# Minibinder variants against UPF0235 protein Acid345_4205

The target was UPF0235 protein Acid345_4205 from *Koribacter versatilis*.

Target sequence: MIEIRETSSGVSFAVRLQPKAKKTAIIGELNGALKLGVTDPPIDGRANEALIRFVAGLLKVTRSSVTIAAGESSRNKVIRIEGVTAEQVRFRLKVW

Starting binder: SEHELYARNPFAAITKEYVRVADSPNIQRKLLEFARELRKYVKNPRLRKVIERFIRKARGASDEEAFKLVMKMIDDFRDVEEELQ

Modelled complex:
């Protein structure tokens, strides 16, 4: 189960990127982090854009609601999502 | 308790702490306190070396430097986990 922190305006959680995937997709969970396959290297801005686009689509929020709070050039990132609850995130992950 | 998690799954403990401090004040102090506590419960010698390196480098670091150092520590922890597979 991923570790989700609730904030006053949304949530934060960790994502670990796995590069060289055929498409951007959830691979699983890894010790409290969401494991996400990406096609581009994690230091590439394209991987960050793919992450933001994927999460926004998953949670049905705008892309501007999703930001990378930490680890912009790292495989280990913390993302922040405005306008959602931890319950909503867990539900979307469960049904994905 | 939090200390039960440190012993049972130090990888998840680091992830939880990283998320907790990402946008809070006093990051360097919080991460040092966490790392010193985590070291008390981690038995794996490779992981203990990673924690001790963080403690050494983060002492006297700025919040920004300590934050970069913990991201390195997370990478090293996850690399150990992946090598065990």
């Amino acid at each position: 189960m991923i570790e989700i922190r609730e904030t006053s305006s949304g949530v934060s959680f960790a994502v670990r990127l796995q590069p060289k995937a055929k498409k951007t997709a959830i691979i699983g969970e890894l010790n409290g982090a969401l494991k996400l396959g990406v096609t581009d290297p994690p230091i590439d801005g394209r991987a960050n854009e793919a992450l933001i686009r994927f999460v926004a689509g998953l949670l049905k929020v705008t892309r501007s609601s999703v930001t990378i709070a930490a680890g912009e050039s790292s495989r280990n990132k913390v993302i922040r999502i405005e306008g959602v609850t931890a319950e909503q995130v867990r539900f979307r992950l469960k049904v994905w | 308790s939090e200390h039960e998690l440190y012993a049972r799954n130090p990888f998840a403990a680091i992830t939880k702490e990283y998320v907790r401090v990402a946008d809070s004040p006093n990051i360097q102090r919080k991460l040092l306190e966490f790392a010193r506590e985590l070291r008390k419960y981690v038995k794996n010698p490779r992981l203990r070396k990673v924690i001790e390196r963080f403690i050494r480098k983060a002492r006297g670091a700025s919040d920004e430097e300590a934050f970069k150092l913990v991201m390195k520590m997370i990478d090293d922890f996850r690399d150990v986990e992946e090598e065990l597979q």

All structures and binding outcomes were computational estimates, and none was measured.

## Helix 5

The first variant, K68D, reversed the charge of a helix 5 lysine that had no stable contact with the target. It was predicted to bind more loosely than the starting design, which remained the baseline. The variant could not be placed reliably on the target, and contacts did not explain the loss.

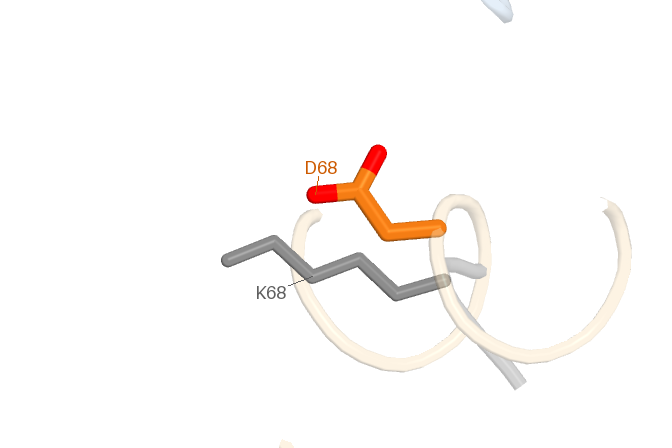
K68D, with the old side chain gray and the new one orange; target residues, blue in other close-ups, are too distant to appear. Each close-up shows one of several predicted models, with close polar atoms joined by dashes; the text goes by what most predictions agree on, which may be fewer bonds.

E81D shortened a helix 5 glutamate that hydrogen-bonded to target N31. Predicted binding trailed that of the baseline, and E81 was kept. No dependable model of the complex emerged, but aspartate may have been too short to reach N31.

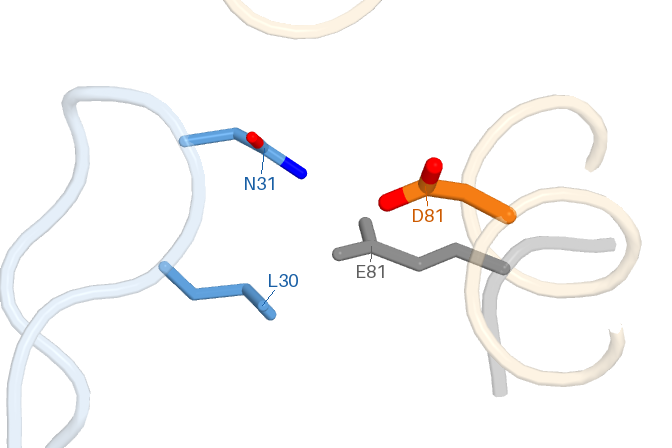
E81D superimposed on the earlier pose, beside target L30 and N31.

E64K reversed another helix 5 charge, at a position with no persistent target contact. The computed outcome was better, and this variant became the baseline. K64 made no lasting contact either, while binder R78 stopped packing against target R16 and binder E81 lost its bond to target N31. These differences did not account for the gain.

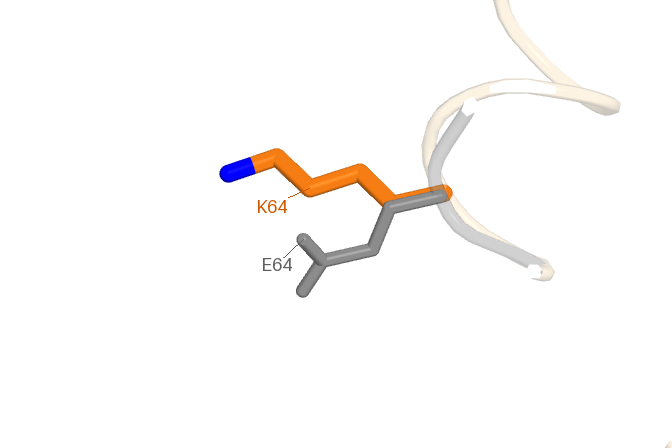
E64K, with the old binder superimposed on the new pose and no target residue within range.

D75E lengthened the helix 5 aspartate that formed a salt bridge with target R16. In the prediction this was a large step backward, and it was discarded. No convincing bound arrangement was found. Because the charge was unchanged, the extra methylene probably put the carboxylate out of position.

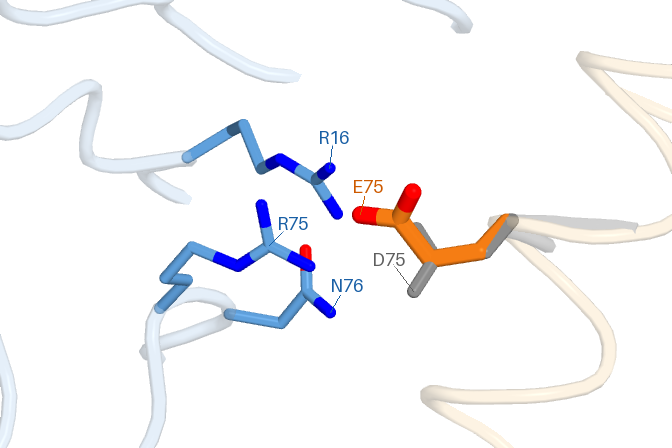
D75E superimposed on the earlier pose, with target R16, R75 and N76.

## Helices 2 and 5 along the target strands

T15I/R78E altered both helices. On helix 2, T15 had touched target G32 and hydrogen-bonded to the backbone of N31; on helix 5, R78 had rested against target L30, near the like charge of R16. The variant was modelled to grip more tightly, and both changes were carried forward.

I15 packed against target G32 and A33, while E78 kept the L30 contact and formed a salt bridge with R16. Binder N9 and Y18 also gained hydrogen bonds, to target N31 and the N76 backbone respectively. Turning repulsion into attraction plausibly helped, although this variant did not separate the two changes.

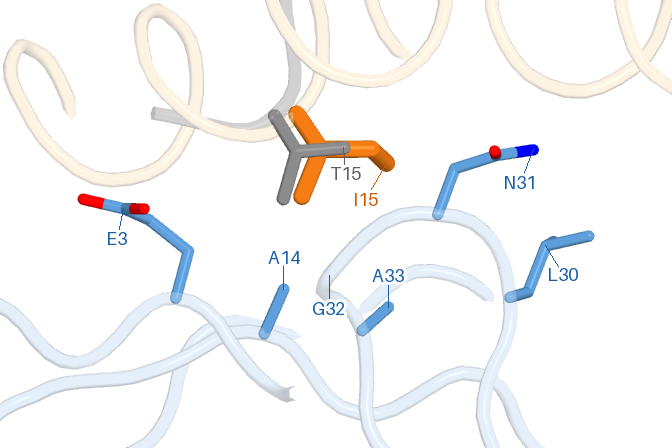
T15I, with target E3, A14 and L30 through A33.

V19N put a polar amide in place of a helix 2 valine that lay against target R5, S12, F13 and A14. Expected binding was far looser, so V19 stayed. The variant had no reliable placement, possibly because asparagine shed water on this strand surface without finding hydrogen-bond partners.

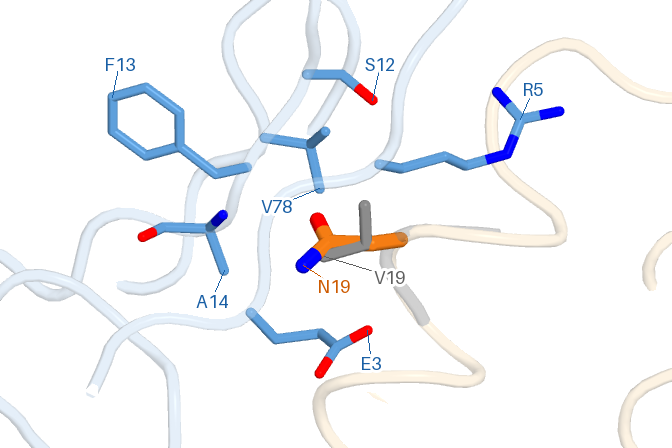
V19N superimposed on the earlier pose, with target residues including R5, S12, F13 and A14.

Y18A removed a helix 2 tyrosine that contacted target A14, N76, K77 and V78 and hydrogen-bonded to the N76 backbone. Predicted binding far surpassed that of the baseline, and the change was adopted. A18 only grazed V78. Other contacts were rearranged: the binder's R20 backbone bonded to target R5 and its F67 reached target A69, while its A22 left V78. Despite its many contacts, the bulky ring may have kept the helices from settling against the target.

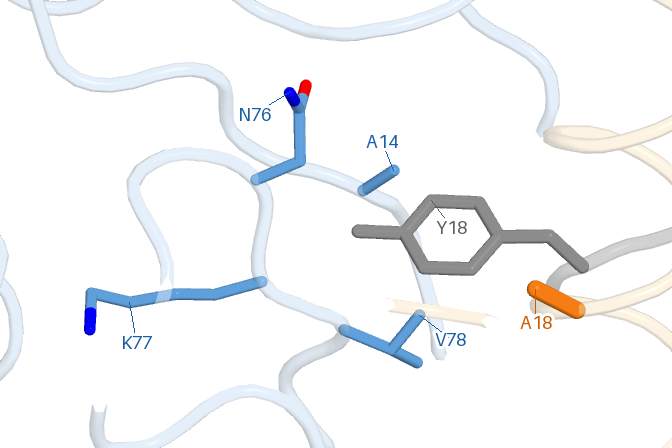
Y18A, with target A14, N76, K77 and V78.

## Helix 2 at the target's N31 loop

I15T restored threonine where isoleucine had packed against target N31 and A33. The computed result was worse, and the baseline was unchanged. T15 only brushed target A14, N31, G32 and A33, suggesting that the lost packing mattered in this sequence context.

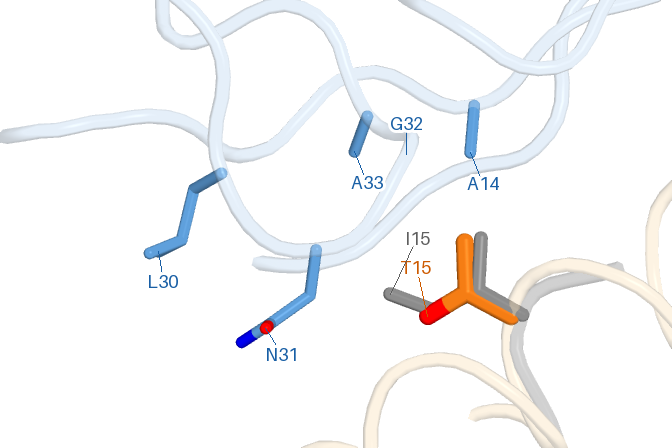
I15T, with target A14 and L30 through A33.

F11T replaced a helix 2 phenylalanine, which leaned on target N31, with a small polar residue. The prediction showed little difference, and the baseline again stood. T11 still touched N31, and binder E78 gained packing against target R16. The aromatic ring appeared dispensable.

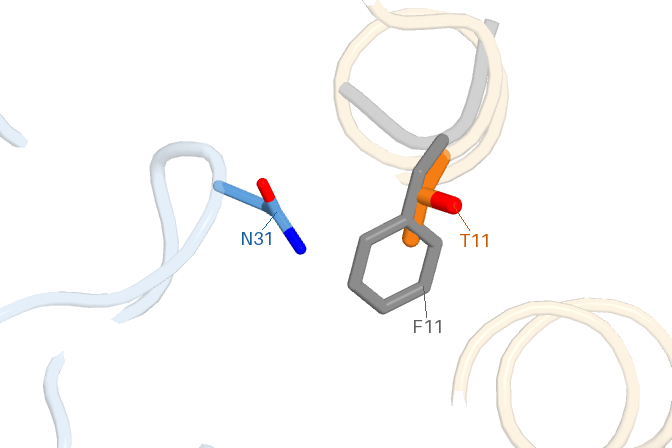
F11T beside target N31.

F11T/I15T combined those changes, replacing two hydrophobic residues that both touched target N31. This form was predicted to hold the target more tightly and became the baseline. T11 kept the N31 contact, T15 skimmed the loop, and binder E78 packed against target R16. The single variants had shown the same features, so contacts did not explain why a neutral change and an unfavorable one helped together.

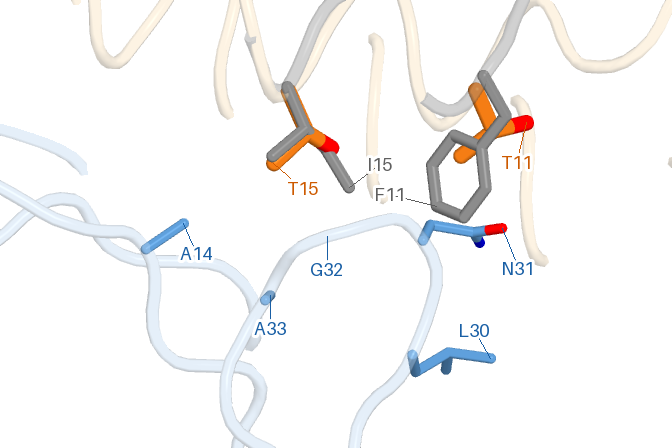
F11T/I15T, with target A14 and L30 through A33.

T15F/A22G enlarged the threonine that skimmed this loop and trimmed a helix 2 alanine whose backbone bonded to target R80. Modelled binding was much looser, and neither change was kept. F15 contacted target A14, N31, A33 and N76, but G22 had no stable contact, and binder D75 lost its bonds to the backbone of target R75 and N76. The ring may have displaced the binder, or glycine may have loosened the helix.

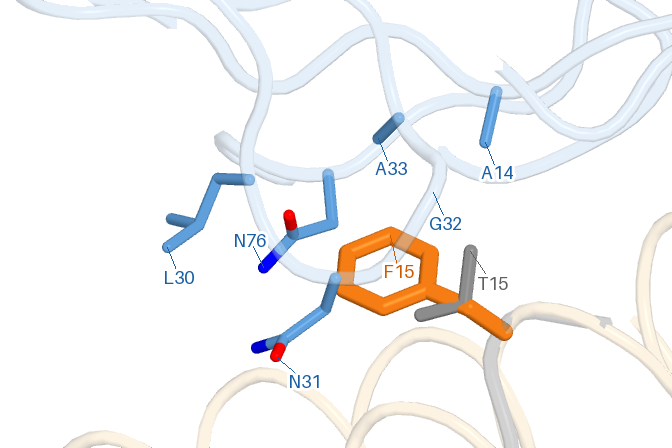
T15F, with target A14, L30 through A33, and N76.

## The loop after helix 2 and the helical faces

D23E extended a binder loop aspartate that rested on target T7. Computed binding fell far behind the baseline, which was retained. E23 instead touched target A69 and formed a salt bridge with R80, while hydrogen bonds from binder N9, R20 and A22 to target N31, R5 and R80, respectively, disappeared. The new pairing may have drawn the binder into a poorer position.

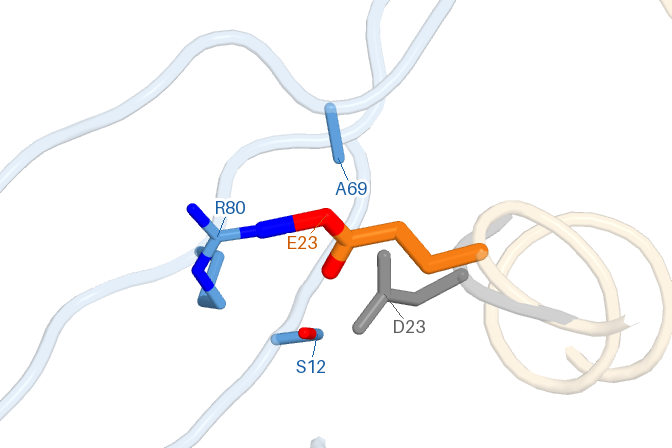
D23E, with the old binder superimposed on the new pose, near target S12, A69 and R80.

I74S placed serine at a helix 5 site where isoleucine touched target N76. The predicted effect was roughly neutral, and I74 was retained. S74 still contacted N76, and gains and losses elsewhere may have offset each other. Hydrophobic bulk seemed unnecessary here.

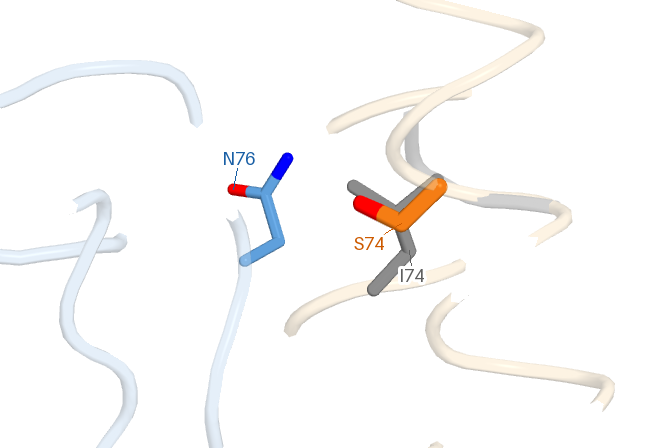
I74S beside target N76.

V19Y introduced a large aromatic residue where the binder's valine met target S12, F13 and A14. It amounted to a major setback in predicted binding and was dropped. No trustworthy complex was obtained. Together with V19N, this suggested a site suited to a compact, nonpolar side chain.

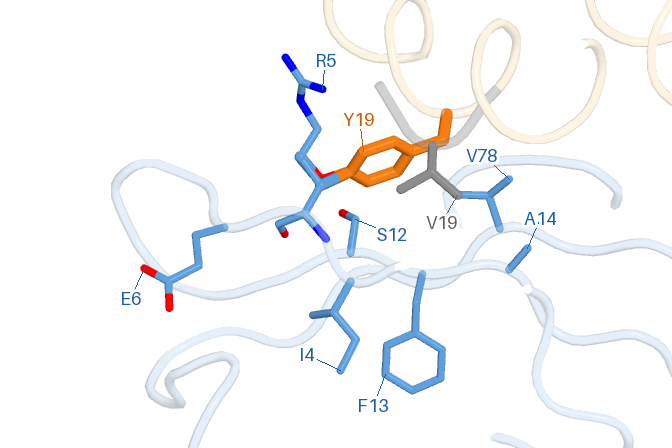
V19Y, with target residues including R5, S12, F13, A14 and V78.

T11S/D23E removed a methyl group from the threonine on target N31 and again lengthened the aspartate on target T7. The modelled grip was far weaker, and both changes were rejected. S11 kept its contact, while E23 again paired with target R80 and the same hydrogen bonds were lost. D23E was the likely cause, having done comparable harm alone.

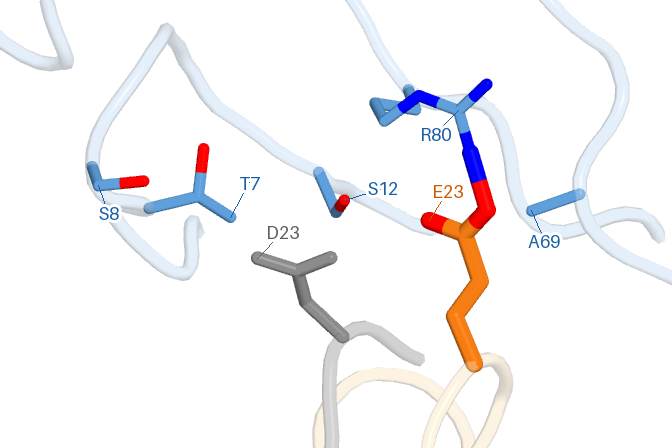
D23E in the double variant, with target T7, S8, S12, A69 and R80.

S24Q enlarged a binder loop serine that made glancing contact with target R5. Binding was predicted to be looser, so serine remained. Q24 was equally marginal against R5, while binder D75 lost its bond to the target R75 backbone. The local contacts offered no clear explanation.

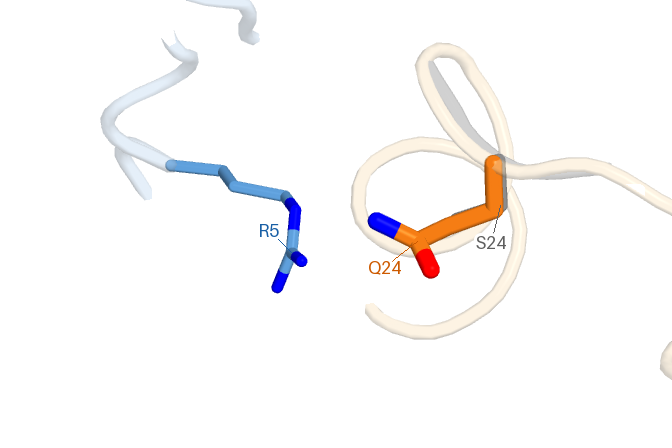
S24Q beside target R5.

T15G/F67Y removed the side chain that skimmed the target's N31 loop and added a hydroxyl to the helix 5 phenylalanine lying on target A69, A70 and V78. Predicted binding lagged far behind the baseline, and neither change was adopted. The complex could not be modelled with confidence. Glycine may have destabilized helix 2, or the hydroxyl may have suited the nonpolar patch poorly; neither was tested alone.

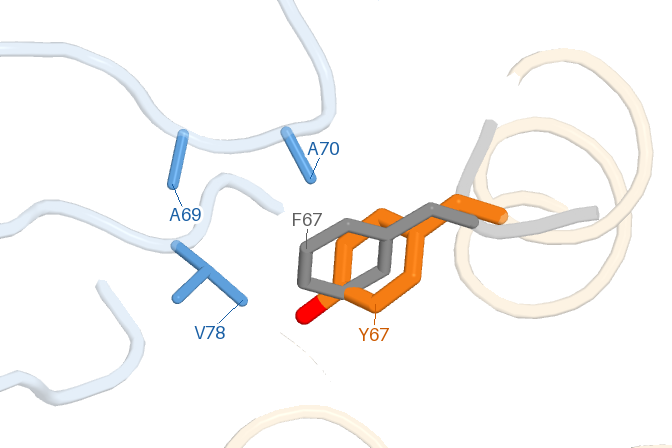
F67Y, with target A69, A70 and V78.

## The whole interface

The best design carried F11T/Y18A/E64K/R78E, with position 15 back at its original threonine. It had a confidently modelled interface and was predicted to bind far better than the start.

Final binder: SEHELYARNPTAAITKEAVRVADSPNIQRKLLEFARELRKYVKNPRLRKVIERFIRKARGASDKEAFKLVMKMIDDFEDVEEELQ

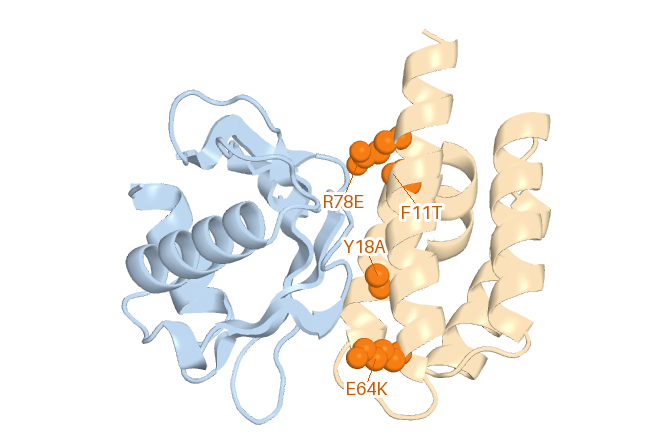
The final complex, with the target pale blue, the binder pale orange and the side chains that differ from the start as orange spheres.

The predictions favored nonpolar packing on the target strands, with compact binder V19 on target S12, F13 and A14, and binder F67 and M71 around target A70 and V78. Alongside this, they favored acidic residues on helix 5. Binder D75 hydrogen-bonded to target S74, R75 and N76, binder E78 paired with target R16 and R75, and binder D79 paired with R75. M71 and D79 were never varied, so their roles rested on the model alone.

Elsewhere on the binder, the predictions preferred alanine to tyrosine at 18, threonines at 11 and 15 together, and lysine to the acidic residues compared at 64 and 68. Position 74 tolerated serine. They disfavored a polar or bulky residue at 19, longer side chains at 23, 24 and 75, and a shorter acid at 81. Neither preserving a charge nor adding a contact ensured that predicted binding held up, which suggested that side-chain size had to suit the seating of the whole binder.